# Designing an Antibody Fv against a DUF4288 Domain-Containing Protein

The target is a DUF4288 domain-containing protein from Chitinophagaceae, a family of bacteria; DUF marks a domain of unknown function.

Target sequence: MNWYLTKLVYQIICGDGNHTPQFDEQLRLIKAVNPAQALDKARNIGNKESETFFNDDQQIVQWKFIDVCTLQPIVELADGAEVFSQIQEYSDESGYLKMIKDKAGKLTGSLEKSAIPAV

The binder is an antibody Fv, a heavy-chain variable domain (H:) paired with a light-chain variable domain (L:).

Starting design: VH: QVQLVQSGAEMKKPGSSVKVSCKASGGTISTMYIDWVRQAPGQGLEWMGGIDASYGATKYAEKFQGRLTITADRATNTAYMELSSLRFEDTAIYYCARGLITGGRGSFYDYWGQGTLVTVSS VL: DIVMTQSPLSLPVTPGEPASISCRSNQSLLYSNGRNYLNWYLQRPGQSPQVLIYFATNRIPGVPDRFSGSGSGTDFTLKISRVEAEDVGVYYCMQALEDPYTFGPGTKVDIK

A model of the two together, with the target as the first chain:
């Protein structure tokens, strides 16, 4: 049995669907004997967790499972182990770097609040 | 709000084919599951099959396998069903309906077309 | 195929009185997510079906609260606490657990 990192993609559709398309990309750990089994298990999870419900405004909301788009074996679950790697190209270098620094700053702020309880 | 508008009534002979359209308005068909349900005169409702219009993935009830084809066209925002080798017992009102999925299973139909009467007679 | 039955098949009612429709499946409709994949539809004369109840008990927004669904597994009930003239039509239960999806034979509710 081996561990696999999988990415499941859902489309979020609210009401009549006349809104900016929204997608939820979820990373899932799958234990399987081989990649084919891991993919099948991930697809079954994706289908089983598709949802339809009414929100507080009585609009229908769908979490429509699209497919599994990433499957990578995890060689080792240890401190500092690489579990996912992706090379991307961005035409707007400064925009990308700003986005990363903004996200990093939010992480730092969140950790500082949880480390110092109010008296 | 979503509306499903179907094509008009059809008179057909045994052995021919019929193609019924289901046009979505107020919504985008490529985000929908469209199922087809028929109702013979004085009878109940019978599920025939459906399509995930985002991919074109289809499901058919076994009794219609081989003579029912369901398609969707994103450009015209329209789903279609085509039933070939028509028989007298295929005389029915044919409905399209927007299906919803929960837990990888069907859920319910929240929007229905107005129905299309197909009459098969010699 | 999952076989759905309904009783009664015909239900004459007096306005203002309660009505109760039974639906039974030959297999459990309760899925591992805790939901019963059983829906109730009303087809008024000359109209397309419309959904009233989903997952056995949940009322669709806008459906009057005189409609209630109950039951689990193989036995389900739709109740109308006080029938109104607009409630006339044929009521169908439907399972959406397994292909092919199947409907009950319908219960015709009519004013006597």
């Amino acid at each position: 049995m081996n561990w696999y990192l999988t990415k499941l993609v859902y489309q979020i559709i609210c009401g009549d669907g006349n809104h900016t398309p929204q997608f939820d990309e979820q990373l899932r750990l799958i234990k399987a004997v081989n990649p084919a089994q891991a993919l099948d298990k991930a697809r079954n999870i994706g289908n089983k967790e598709s949802e339809t419900f009414f929100n507080d405004d009585q609009q229908i909301v769908q979490w429509k499972f699209i497919d599994v788009c990433t499957l990578q074996p995890i060689v080792e679950l240890a401190d500092g182990a690489e579990v996912f790697s992706q090379i991307q190209e961005y035409s707007d270098e400064s925009g990308y770097l700003k986005m990363i620094k903004d996200k990093a700053g939010k992480l730092t702020g969140s950790l500082e609040k949880s480390a110092i309880p109010a008296v | 709000q979503v509306q499903l508008v179907q094509s008009g009534a059809e008179m057909k002979k045994p052995g021919s084919s019929v193609k019924v359209s289901c046009k979505a308005s107020g919504g985008t068909i490529s985000t929908m599951y469209i199922d087809w349900v028929r109702q013979a005169p004085g009878q109940g409702l019978e599920w025939m099959g459906g399509i995930d219009a985002s991919y074109g993935a289809t499901k058919y009830a076994e009794k219609f396998q081989g003579r029912l084809t369901i398609t969707a066209d994103r450009a015209t925002n329209t789903a279609y069903m085509e039933l070939s080798s028509l028989r007298f017992e295929d005389t029915a009102i044919y409905y399209c309906a927007r299906g919803l999925i929960t837990g990888g299973r069907g859920s319910f139909y929240d929007y229905w077309g107005q129905g299309t009467l197909v009459t098969v007679s010699s | 195929d999952i076989v759905m039955t309904q009783s009664p098949l015909s239900l004459p009612v007096t306005p203002g009185e309660p009505a109760s429709i039974s639906c039974r499946s030959n297999q459990s409709l309760l899925y591992s997510n805790g939901r019963n994949y059983l829906n109730w539809y009303l087809q008024r004369p000359g109209q397309s079906p419309q959904v009233l109840i989903y997952f056995a008990t949940n009322r669709i927004p806008g459906v009057p609260d005189r409609f209630s669904g109950s039951g689990s597994g193989t036995d389900f009930t739709l109740k109308i606490s006080r029938v109104e003239a607009e409630d006339v039509g044929v009521y169908y239960c439907m399972q959406a657990l397994e292909d092919p999806y199947t409907f009950g034979p319908g219960t015709k509710v009519d004013i006597k």

Residues are numbered sequentially along each chain, not by an antibody scheme. Binder residues carry the prefix H: or L:, and target residues are called target residues. The structures and outcomes described here are all computed, not measured; they are likely but unverified.

The site on the target combines strands, loops and a short stretch of helix. Target I13, F54, I60 and I66 offer greasy surface. Target K48 and K64 carry positive charge, while target D16 and E51 carry negative charge. Around target N47 to T52, the backbone itself is available for hydrogen bonds. In the starting design, CDR-H3 lay along this last stretch, CDR-H1 and CDR-H2 met target K64 and its surroundings, and the light chain covered target F54 and E51.

Each design below was compared with the template, meaning the best design up to that point.

1. The first design carried H:F108N, in CDR-H3. Under this mutation, predicted affinity for the target went down by a large margin. In the template, the F108 ring packed on target F54 and I60. The model did not place N108 reliably, so its new contacts cannot be read. A likely reason is that asparagine, small and polar, is a poor substitute for an aromatic ring against two hydrophobic residues. The template was unchanged.

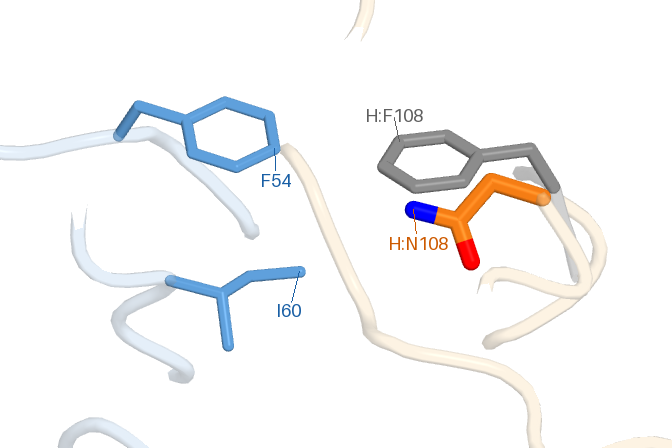
Close-up of H:F108N, with the old side chain in gray, the new one in orange, and target F54 and I60 in blue. Only one of the repeated predictions is pictured each time, with dashes for its possible hydrogen bonds; only those that persist from model to model count as bonds in the text.

2. The next design carried L:Y31D, in CDR-L1. The binder was predicted to outperform the template. Neither the tyrosine nor the aspartate made a steady contact with the target, and the one recorded change lay elsewhere: the backbone of H:G104 lost a hydrogen bond to target S50. The contacts therefore do not explain the gain. L:Y31D was carried forward into the template.

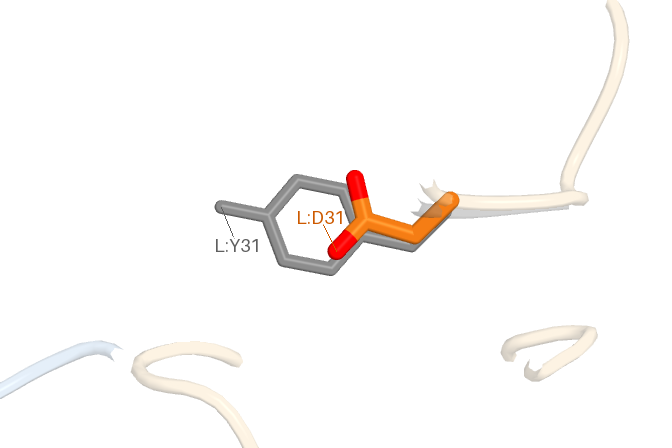
Close-up of L:Y31D, with no target residue near enough to be drawn.

3. This design carried H:Y55M, in CDR-H2. The binder was predicted to bind about as well as the template. Y55 had packed on target I66 and hydrogen-bonded to its backbone; M55 made no steady contact with the target. Since losing both interactions changed so little, they probably contributed only modestly in this setting. The mutation was not kept.

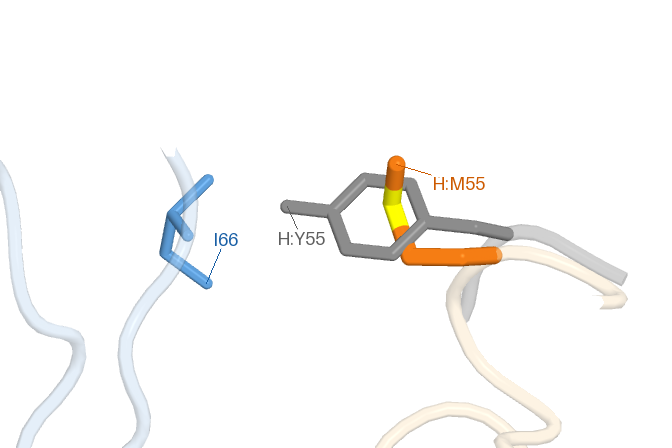
Close-up of H:Y55M beside target I66.

4. The next design carried H:Y33W, in CDR-H1. Predicted binding deteriorated relative to the template. Y33 had packed on target K64, whereas W33 kept no steady contact there. Both side chains are aromatic, so the loss may reflect size, with the larger indole fitting less well in the space that tyrosine had filled. The template kept Y33.

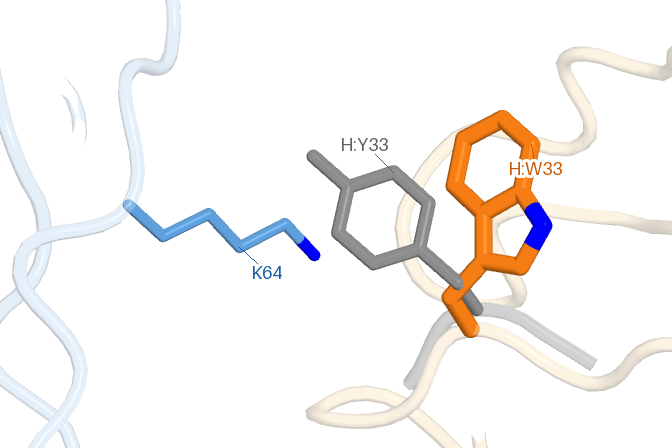
Close-up of H:Y33W beside target K64.

5. Three mutations were made together: H:T31S and H:M32F in CDR-H1, and H:T102P in CDR-H3. The combined variant was predicted to bind the target far less tightly than the template. T31 had packed on target I13, M32 had only grazed target K64, and the T102 side chain had hydrogen-bonded to the backbone of target T52. None of the replacements was placed reliably. Proline has no side-chain group able to make the threonine's hydrogen bond, which may have contributed, but the three effects cannot be separated. None was carried forward.

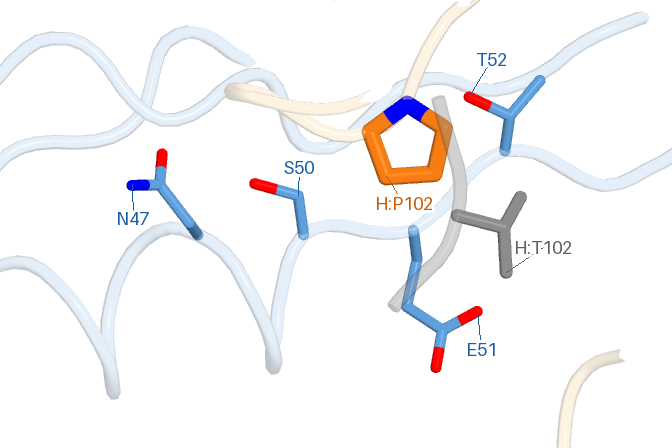
Close-up of H:T102P with target N47, S50, E51 and T52.

6. This design carried H:G103Y, in CDR-H3. Next to the template, it was predicted to bind the target much worse. G103 had paired backbone to backbone with target S50, and the model gave no dependable position for Y103. Glycine has no side chain, so a plausible reason is that a bulky tyrosine could not be accommodated where the loop ran close to the target. G103 stayed in the template.

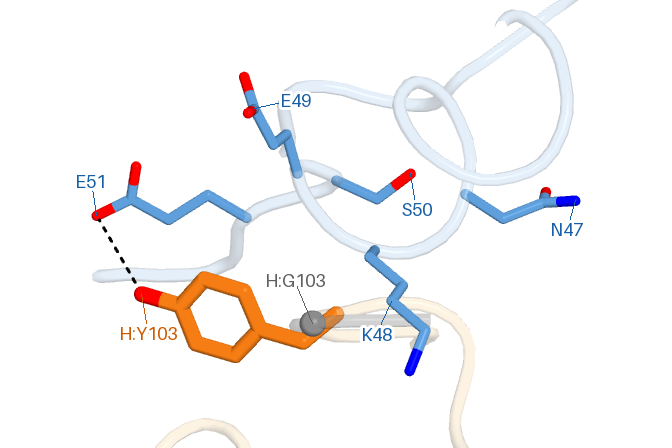
Close-up of H:G103Y with target N47, K48, E49, S50 and E51.

7. The next design carried H:L100Y, in CDR-H3. Under this mutation, affinity for the target was predicted to go up. L100 had packed on target T52, I60 and Q62, and Y100 packed on the same three. The H:T102 side chain lost its hydrogen bond to the backbone of target T52, so the gain did not come from a longer list of contacts. Tyrosine is both aromatic and polar, which may suit a patch made of one hydrophobic and two polar residues. H:L100Y joined L:Y31D in the template.

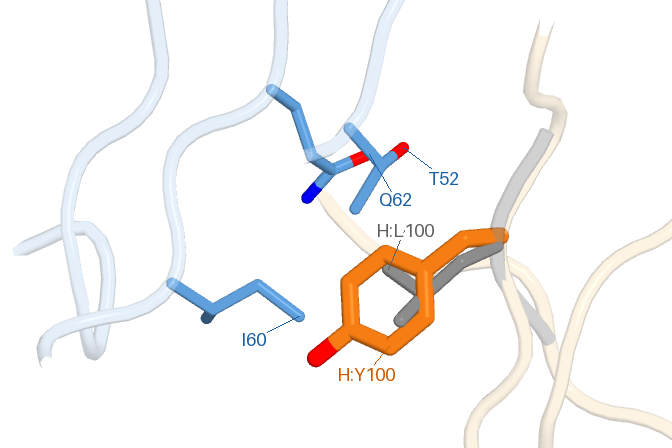
Close-up of H:L100Y with target T52, I60 and Q62.

8. This design carried H:T102W, in CDR-H3. The binder was predicted to underperform the template by a wide margin. T102 now hydrogen-bonded to target T52 itself; W102 kept a hydrogen bond to that residue and packed on it as well. The contacts alone would not have foretold the loss. One possible reason is the bulk of tryptophan at a position where a small side chain had been sufficient. T102 was retained.

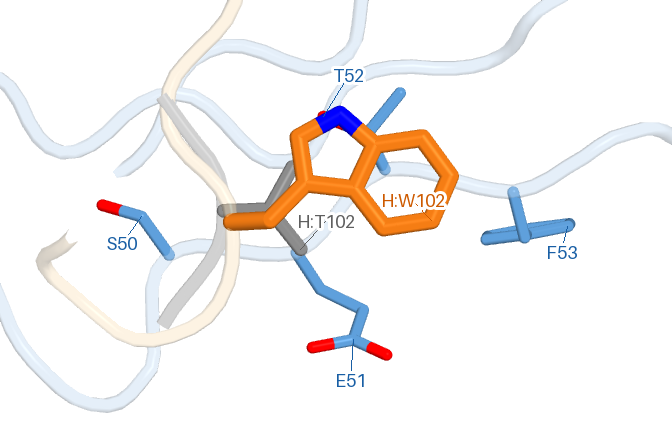
Close-up of H:T102W with target S50, E51, T52 and F53.

9. Three mutations were combined: H:T31W and H:Y33F in CDR-H1, and H:G104I in CDR-H3. The binder was predicted to bind worse than the template. W31 still packed on target I13, and its backbone gained a hydrogen bond to target K64; F33 still packed on target K64. New contacts also reached target D16 and N18. Against these, I104 packed on target N47 but no longer shared the backbone pairing G104 had made there, and H:Y55 lost its packing on target I66. The lost pairing may have mattered, though the combination does not isolate it. None of the three was kept.

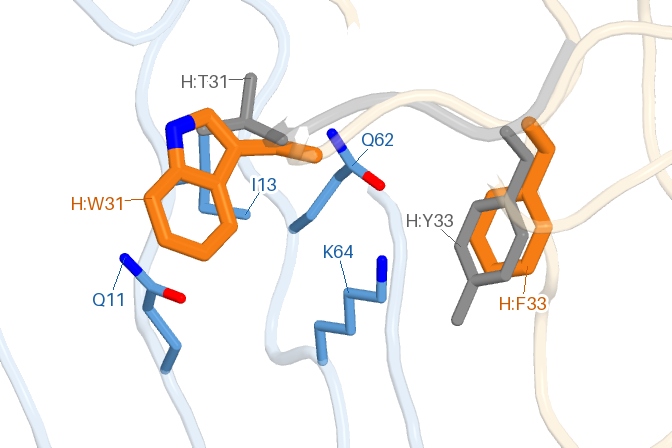
Close-up of H:T31W and H:Y33F with target Q11, I13, Q62 and K64.

10. This design carried L:S32H, in CDR-L1. Predicted binding held steady against the template. S32 had only grazed target K48, and H32 made no steady contact. Elsewhere, the backbone of H:G26 gained a hydrogen bond to target N18. With so little interaction at position 32 before or after, a neutral result is unsurprising. The template kept S32.

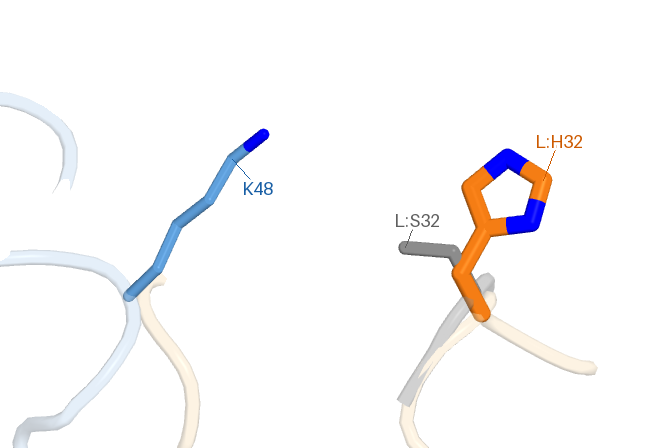
Close-up of L:S32H near target K48.

11. The next design carried H:D52E, in CDR-H2. Taken alone, this variant was predicted to bind the target about as tightly as the template. D52 had formed a salt bridge with target K64; E52 preserved it and also packed on the lysine. Meanwhile H:S54 lost its hydrogen bond to target K64, the backbone of H:S30 gained one, and H:R105 came close to the like-charged target K48. Both acids carry the negative charge that suits a lysine, which probably explains the similar result. D52 remained.

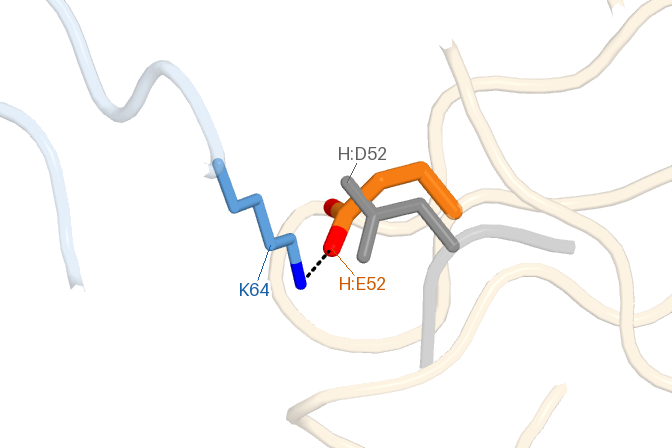
Close-up of H:D52E beside target K64.

12. Three mutations came together: H:S54R in CDR-H2, H:D110Y in CDR-H3 and L:P61M in CDR-L2. Next to the template, the variant was predicted to bind the target much worse. S54 had hydrogen-bonded to target K64. R54 reached target Q11 instead but placed its positive charge near that of target K64, a likely source of repulsion. Y110 packed on target I60, which D110 had barely met, but H:F108 lost its own packing there. M61 kept target Q58 and gave up target F54, and H:Y55 lost target I66. The individual shares of the loss are unknown, and all three mutations were dropped.

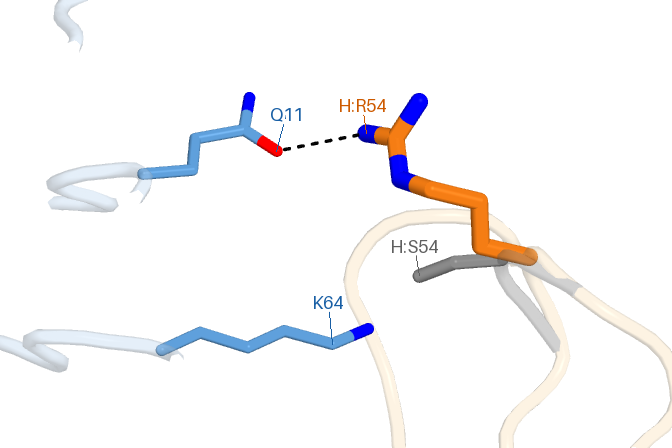
Close-up of H:S54R with target Q11 and K64.

13. This design combined H:S30R in CDR-H1, H:R98K in CDR-H3 and L:P61I in CDR-L2. Under these mutations, affinity for the target was predicted to go down. S30 had lightly met target K64, while R30 made only slight contact with target Q11 and G17. R98 had lain near target G15 and I60; K98 made no steady contact. I61 still packed on target F54 and Q58, as P61 had. H:Y55 gained packing on target K64, and H:R105 came near target K48. These contacts do not single out a cause. The template was unchanged.

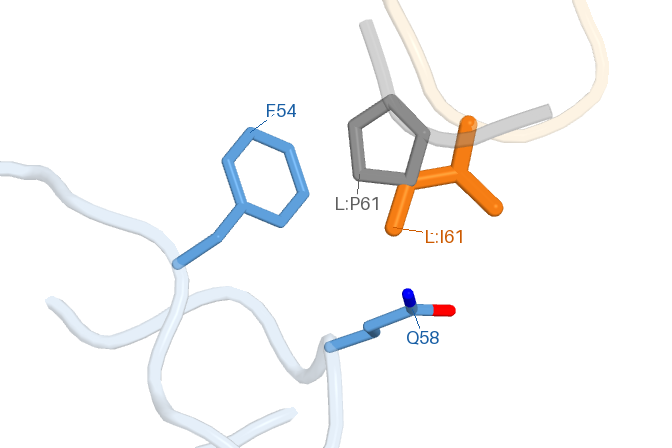
Close-up of L:P61I with target F54 and Q58.

14. The mutations here were H:S30N in CDR-H1, with H:R98S and H:Y100K in CDR-H3. The binder was predicted to underperform the template by a large margin. N30 grazed target K64 much as S30 had, and S98 lost the light contacts of R98 with target G15 and I60. K100 still packed on target T52, I60 and Q62, and H:T102 regained its hydrogen bond to the backbone of target T52. Replacing an aromatic ring with a charged chain beside target I60 may have been costly, but the combination leaves this unproven. None was carried forward.

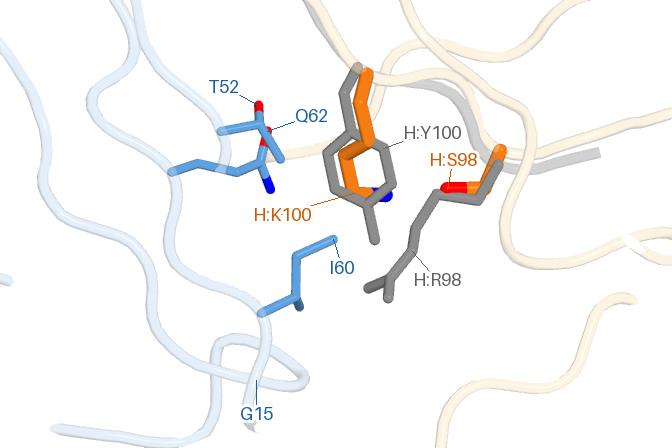
Close-up of H:Y100K and H:R98S with target G15, T52, I60 and Q62.

15. Three mutations were made together: H:S54E and H:Y55F in CDR-H2, and H:T102D in CDR-H3. The binder was predicted to bind better than the template. E54 replaced a hydrogen bond to target K64 with a salt bridge, F55 packed on both target K64 and I66, and D102 hydrogen-bonded to the backbone of target T52. Elsewhere, the H:R98 side chain reached the backbone of target G15, and the backbones of H:G103 and H:G104 gained hydrogen bonds to target S50. Negative charge opposite target K64 is a plausible contributor, but no single mutation can be credited. All three entered the template.

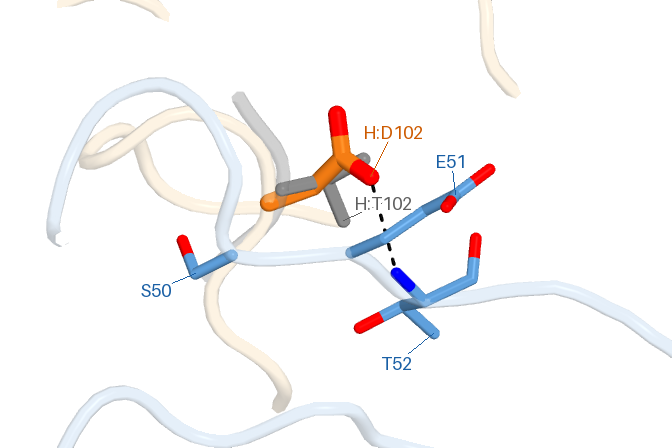
Close-up of H:T102D with target S50, E51 and T52.

16. The design combined H:E54G in CDR-H2 with H:Y100L and H:D102W in CDR-H3. Predicted binding deteriorated sharply relative to the template. The mutations removed the residue that formed a salt bridge with target K64, the ring packed on target T52, I60 and Q62, and the side chain hydrogen-bonded to the backbone of target T52. No replacement was placed reliably. Losing the charge of E54 may have contributed, but the effects cannot be divided. The template stood.

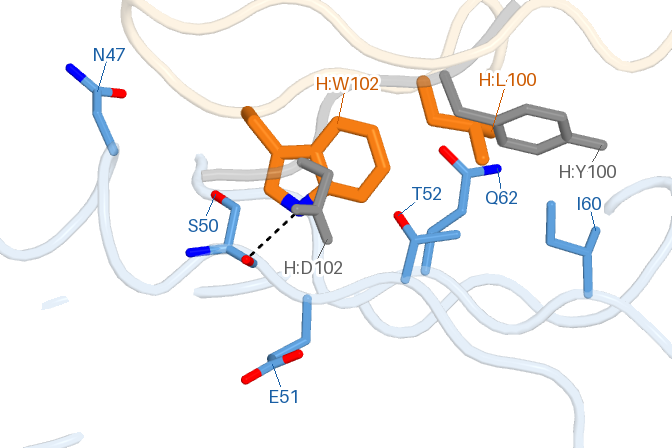
Close-up of H:D102W and H:Y100L with target N47, S50, E51, T52, I60 and Q62.

The overall best was therefore the design from trial 15, carrying L:Y31D, H:L100Y, H:S54E, H:Y55F and H:T102D. It was predicted to bind far better than the starting design, and its modelled interface is held with moderate confidence.

Final design: VH: QVQLVQSGAEMKKPGSSVKVSCKASGGTISTMYIDWVRQAPGQGLEWMGGIDAEFGATKYAEKFQGRLTITADRATNTAYMELSSLRFEDTAIYYCARGYIDGGRGSFYDYWGQGTLVTVSS VL: DIVMTQSPLSLPVTPGEPASISCRSNQSLLDSNGRNYLNWYLQRPGQSPQVLIYFATNRIPGVPDRFSGSGSGTDFTLKISRVEAEDVGVYYCMQALEDPYTFGPGTKVDIK

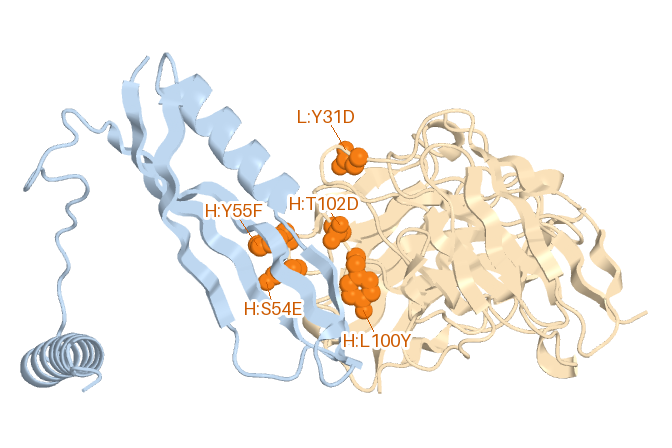
The whole final complex, with the target in pale blue, the binder in pale orange, and the side chains that differ from the starting design as orange spheres.

**What this target wants from a binder**

The predictions favor a CDR-H3 that lies close along target N47 to T52. Position H:103 called for glycine, since tyrosine there was predicted to be far worse. H:G104 paired with target N47 and is best left alone, although isoleucine was tried there only in combination. At H:102, a small side chain able to hydrogen-bond to target T52 appears suitable: threonine served, aspartate came in with a favorable group, and tryptophan alone was strongly disfavored.

The hydrophobic patch wants aromatic rings. H:F108 should stay, because asparagine was predicted to be far worse. At H:100, tyrosine was preferred to leucine in a direct comparison, while lysine appeared only in a poor combination.

Target K64 wants negative charge nearby. At H:52, aspartate and glutamate were equivalent. At H:54, glutamate belonged to a favorable group and arginine to a very unfavorable one, so acid is the safer choice and positive charge the one to avoid. H:Y33 should not become tryptophan. H:55 looks more tolerant: methionine was neutral, and phenylalanine came in with the favorable group.

On the light chain, L:R35 formed a salt bridge with target E51, while L:Y54, L:I60 and L:P61 packed on target F54. Of these only L:P61 was varied, always in company, so keeping all four is a cautious choice, not a tested rule. L:Y31D was predicted to help for reasons the contacts do not show, a reminder that a contact list is an incomplete guide to predicted affinity.